Biochemist: The target is a retropepsin-like domain-containing protein from a Candidatus Woesearchaeota archaeon: MISFDYKEIKEKSYPATPVTLLSQDNRIEIYAIIDSGSEVSLFDKELAKRLGINYRLTKEIRDMTGVSGRLLVYVHQLNISIGGRTVPRKIGVSDERTTSHNLLSRQGFFENFKITFDETNHKIFLE

The starting minibinder is: MKLTEEEFERFLEEFRRAFEESIRAGDDLRLRAAGRLLERVEDRMTREQLRRFFRFVVYLFNN

Where do they meet?

Structural biologist: Around a target loop and neighbouring strands. Binder F15 (helix 1) and L38 (helix 2) rest against target L57, while binder E42 (helix 2) forms a salt bridge with target R56. From helix 3, F54 contacts target R56, I61 and Y74, V58 meets target K59 and I61, and F61 covers target L57, T58 and K59. Every structure and every gain, loss or tie here is computed, not measured.

Biochemist: Call the best design so far the parent. What does F15Y/F61E do?

Structural biologist: It is predicted to weaken binding. Both phenylalanines touch target L57 in the parent, so added polarity may spoil a hydrophobic patch, but the variant cannot be placed reliably.

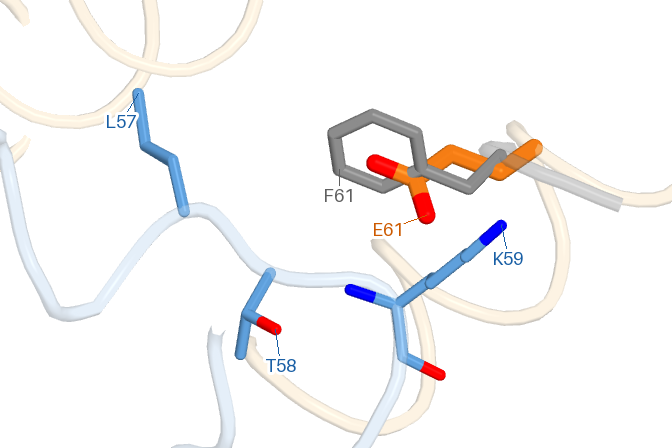
F61E overlaid on the parent's pose, with the old side chain gray, the new orange, and target L57, T58 and K59 blue. Only one of the repeated predictions is pictured each time, with dashes for its possible hydrogen bonds; the text follows the consensus of the predictions, so the two can differ.

Biochemist: And F15I/E39K/E42D?

Structural biologist: Less likely to bind, by the model, with an uncertain pose. The shorter aspartate might miss target R56, though the design also removes a ring from target L57 and reverses a charge near target N54.

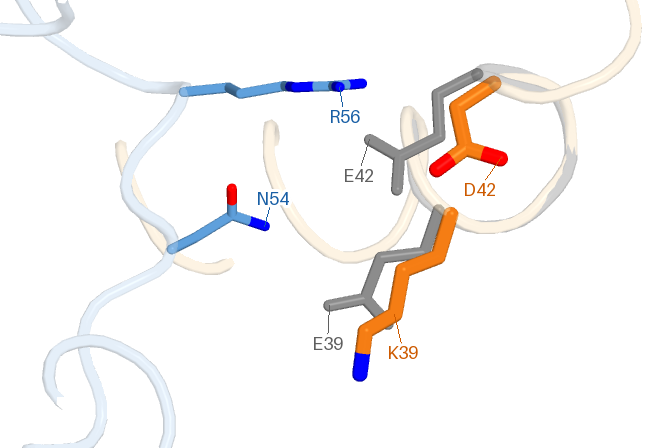
E42D/E39K overlaid on the parent's pose, with target N54 and R56.

Biochemist: V58T alone?

Structural biologist: Predicted binding diminishes. No dependable pose emerges, but threonine is about valine's size, suggesting that its hydroxyl suits target I61 and the hydrocarbon stem of K59 poorly.

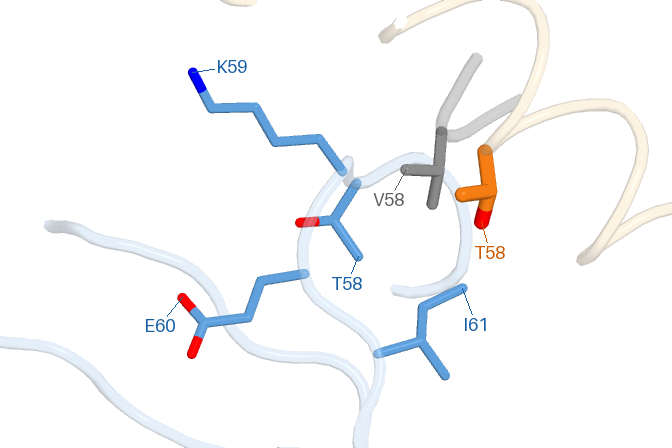
V58T beside target T58, K59, E60 and I61.

Biochemist: What about F54Y?

Structural biologist: Predicted binding is about the same, so the parent stays. The ring keeps target I61 and Y74 while trading R56 for L72.

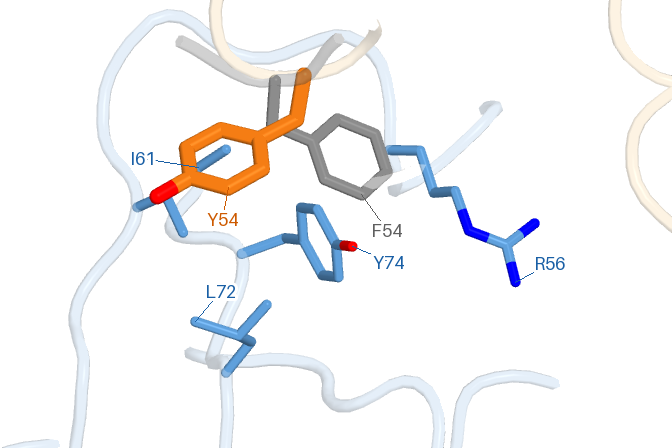
F54Y among target R56, I61, L72 and Y74.

Biochemist: E39H/V57N?

Structural biologist: The pair is expected to weaken binding. The original residues only graze target N54 and T58, respectively, and the new placement is unclear, so contacts explain little.

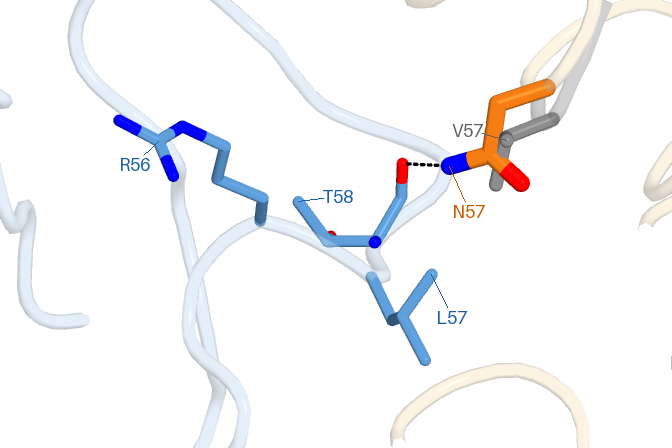
V57N near target R56, L57 and T58.

Biochemist: How does F54I fare?

Structural biologist: It is predicted to strengthen binding and becomes the parent. Isoleucine keeps target I61 and Y74, while binder L50, in helix 3, now lies against target R56. A smaller side chain may let the helix settle better.

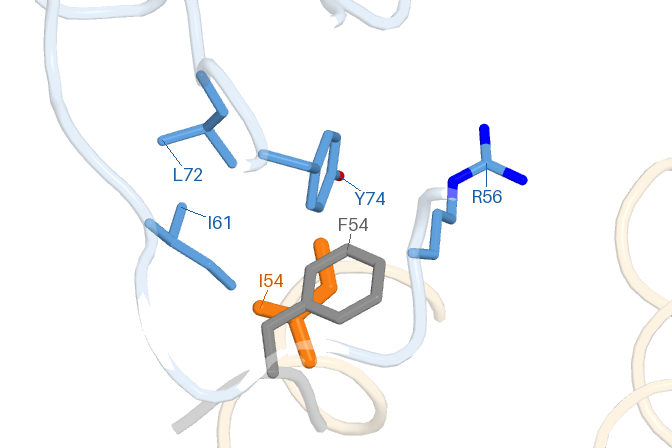
F54I among target R56, I61, L72 and Y74.

Biochemist: F15Y/L50W/V58A?

Structural biologist: Far less likely to bind, by the model, and without a trustworthy pose. A hydroxyl by target L57, bulk against target R56, or less hydrophobic surface near target I61 could each contribute.

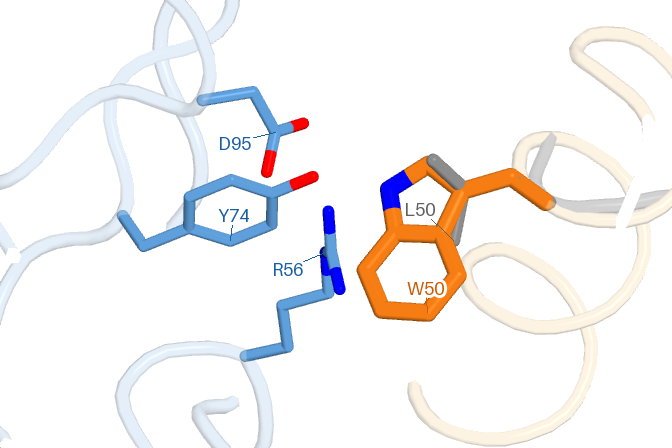
L50W overlaid on the parent's pose, with target R56, Y74 and D95.

Biochemist: A34I, in helix 2?

Structural biologist: It is predicted to diminish binding. Alanine brushes target L57, whereas isoleucine finds no lasting partner. Binder V58 gains packing against target I61, so the contacts leave the decline unexplained.

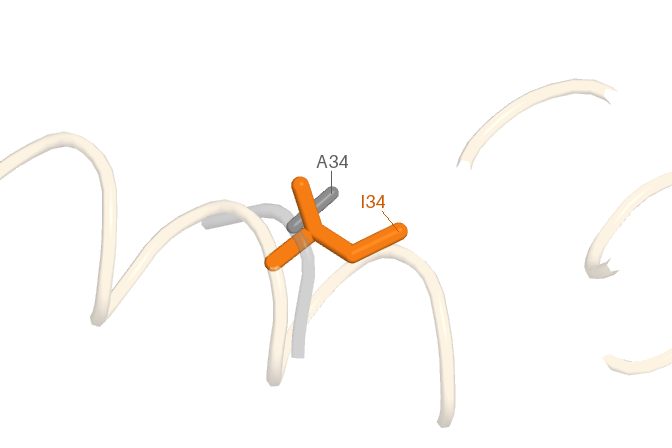
A34I, with no target residue close enough to draw.

Biochemist: E42S/I54W?

Structural biologist: Modelled binding weakens sharply, and the pose is unresolved. Serine cannot keep the salt bridge to target R56, and tryptophan may crowd target I61 and Y74.

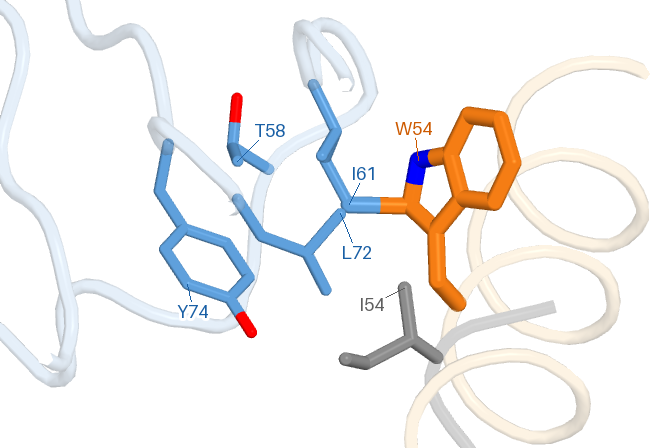
I54W beside target T58, I61, L72 and Y74.

Biochemist: What of F15Y/A34P/E39D?

Structural biologist: The model makes it much less likely to bind, with no reliable placement. Proline could disrupt helix 2 near target L57, although the other replacements also alter residues facing target L57 and N54.

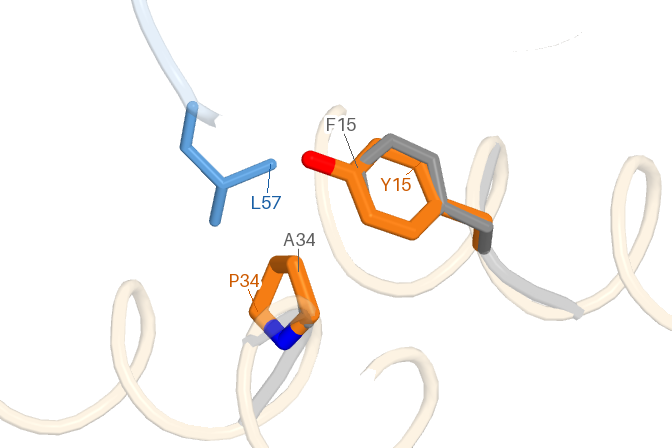
F15Y/A34P overlaid on the parent's pose, with target L57.

Biochemist: And L29E/I54D?

Structural biologist: This is predicted to boost binding, and both replacements carry forward. Binder D54 retains target I61 and Y74, adding a salt bridge to R56 and a hydrogen bond to Y74. Binder L38 shifts from target L57 to R56. Binder loop position 29 has no steady contact before or after, so aspartate is the likelier contributor, though it is not isolated.

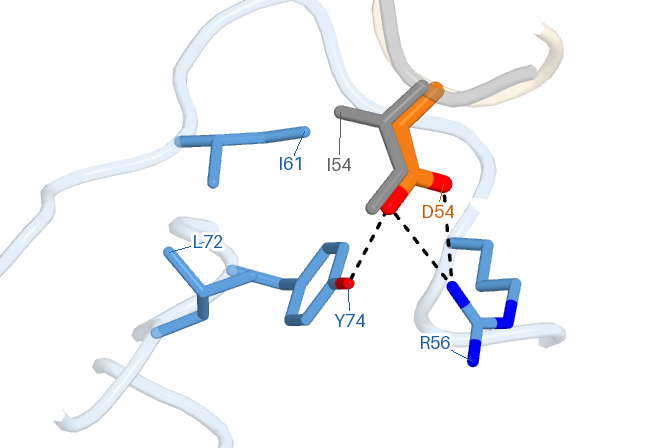
I54D among target R56, I61, L72 and Y74.

Biochemist: L50E/F61I?

Structural biologist: Predicted binding diminishes greatly. The pose is uncertain, but glutamate may not replace leucine's packing against target R56, and isoleucine may not span target L57 through K59 as the ring does.

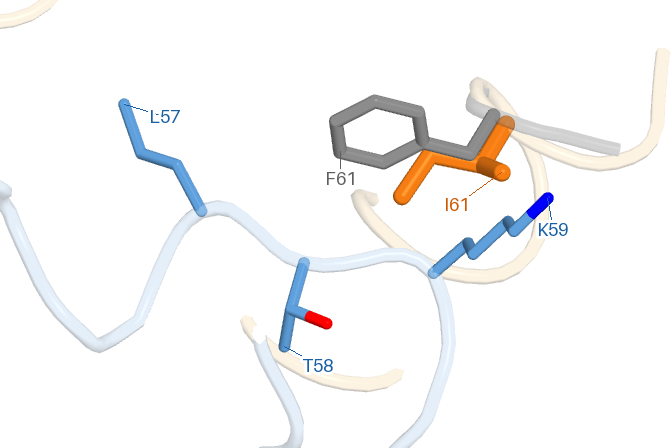
F61I overlaid on the parent's pose, with target L57, T58 and K59.

Biochemist: R30T, in the binder's loop?

Structural biologist: Essentially no predicted change, and it is not kept. Neither side chain holds a target contact, although binder N62 gains a hydrogen bond to the backbone of target K59.

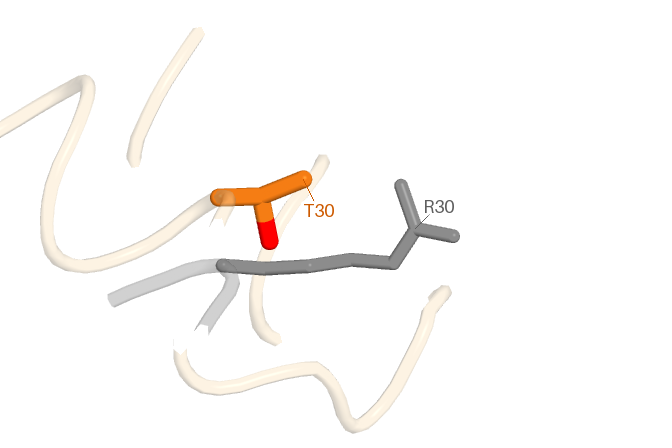
R30T, with no target residue close enough to draw.

Biochemist: L50Q/D54Y?

Structural biologist: Together they are predicted to weaken binding greatly, leaving no clear pose. Both parent residues engage target R56, so losing the charge pairing and the leucine packing together is a plausible cause.

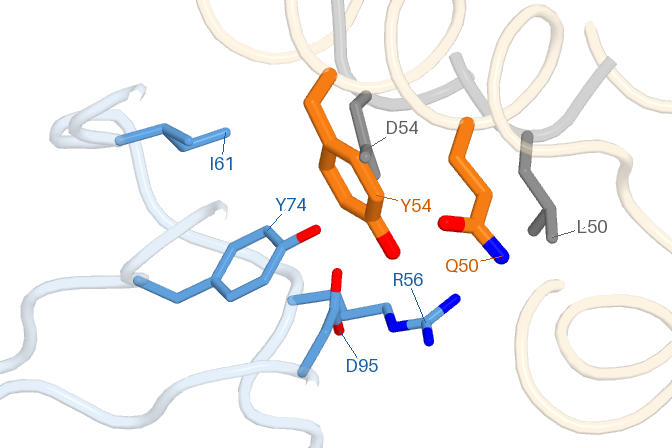
D54Y/L50Q beside target R56, I61, Y74 and D95.

Biochemist: How about L50W/D54W/V57Y?

Structural biologist: Far less likely to bind, by the model, which cannot settle on a placement. Three large aromatics may overfill the helix face against target R56, L57 and Y74, and the aspartate's salt bridge is forfeited.

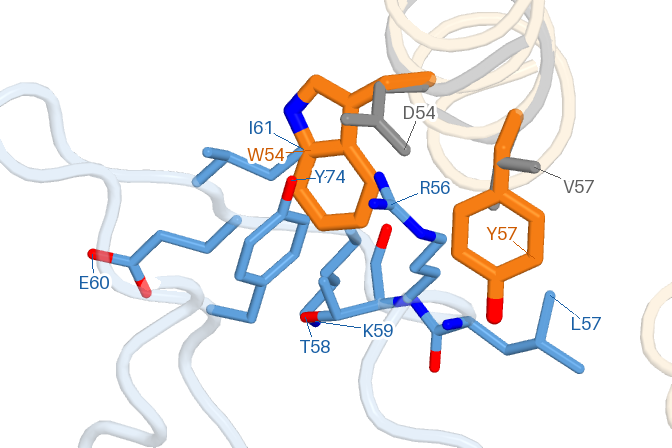
D54W/V57Y overlaid on the parent's pose, with target R56 through I61 and Y74.

Biochemist: D28T/R30T/G35K?

Structural biologist: It is predicted to strengthen binding and becomes the parent. In helix 2, glycine only skims target N54 and L57; lysine lies against both and hydrogen-bonds to the backbone of target G52. Binder position 28 lets go of target Q24, while T30 lightly touches target Q24, D25 and G52.

Elsewhere, binder E29 now meets target S23 and hydrogen-bonds to the Q24 backbone. Binder L38 returns from target R56 to L57, and binder E42 loses its salt bridge. Since R30T alone is neutral, lysine's reach is an attractive explanation, but the credit cannot be divided.

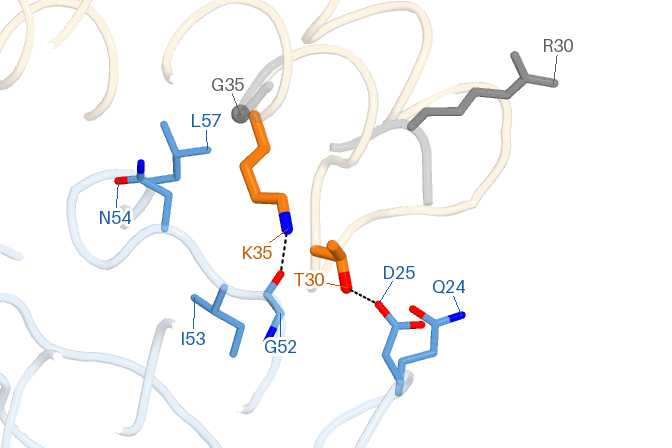
G35K/R30T with target Q24, D25, G52, I53, N54 and L57.

Biochemist: E29T/F53M?

Structural biologist: Expected binding diminishes steeply, and the pose becomes unreliable. Threonine may be too short for target S23 and Q24, while methionine replaces a helix 3 ring resting on target L57.

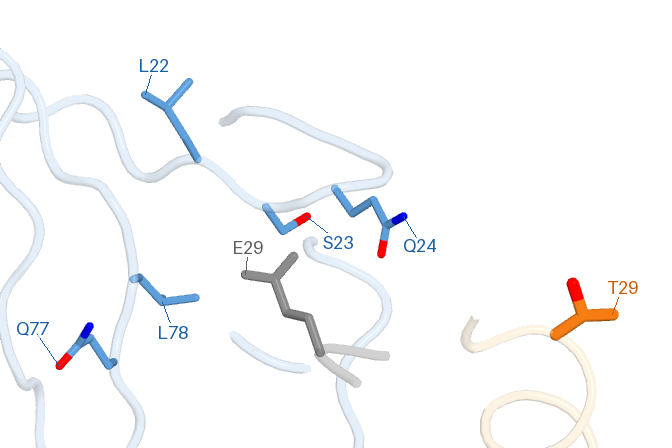
E29T overlaid on the parent's pose, with target L22, S23, Q24, Q77 and L78.

Biochemist: And E29Y/T30Q/V58Y?

Structural biologist: It is predicted to weaken binding. Binder Y29 contacts target S23 and I53 but lacks the hydrogen bond to Q24. Binder Y58 loses target I61 and only grazes K59. These losses apparently outweigh new packing of binder Q30 on target G52 and binder K35 on target I53.

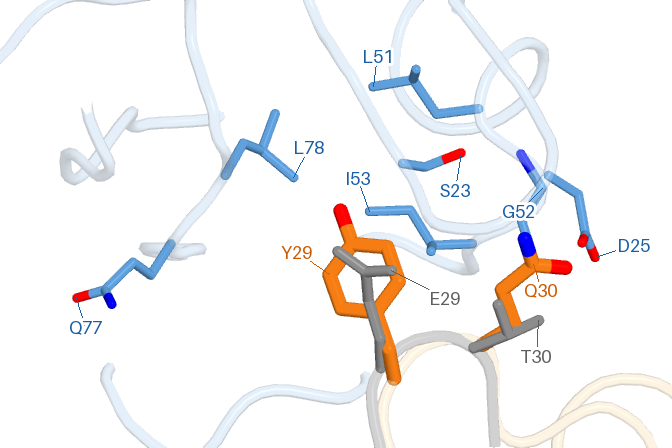
E29Y/T30Q near target S23, D25, G52 and I53.

Biochemist: Which design comes out best overall?

Structural biologist: The one carrying D28T/L29E/R30T/G35K/F54D. By the model, it has a confident interface and is far more likely to bind than the start: MKLTEEEFERFLEEFRRAFEESIRAGDTETLRAAKRLLERVEDRMTREQLRRFDRFVVYLFNN

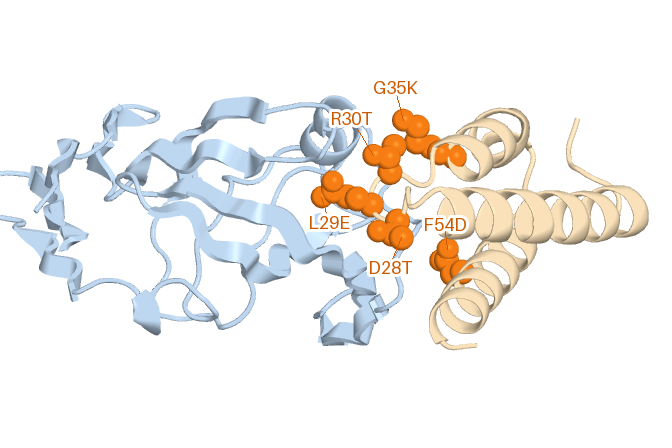
The final complex, target pale blue and binder pale orange, with side chains that differ from the start as orange spheres.

Biochemist: So what does this target want from a binder?

Structural biologist: The predictions favor hydrophobic cover around target L57, supplied by binder F15, L31, L38, F53, V57 and F61, with V58 against target K59 and I61. At binder position 54 they prefer a compact side chain, especially aspartate pairing with target R56 and Y74, with binder L50 alongside.

Polar contacts extend the favored interface: binder E29 and K35 reach the target backbone at Q24 and G52, binder R32 pairs with target D25, and binder E42 hydrogen-bonds to target N54.

On the binder, the predictions disfavor threonine at 58 and isoleucine at 34. They also argue against tryptophan at 50 or 54, polar residues at 50, and replacing F15 or F61, though those warnings rest on combined replacements.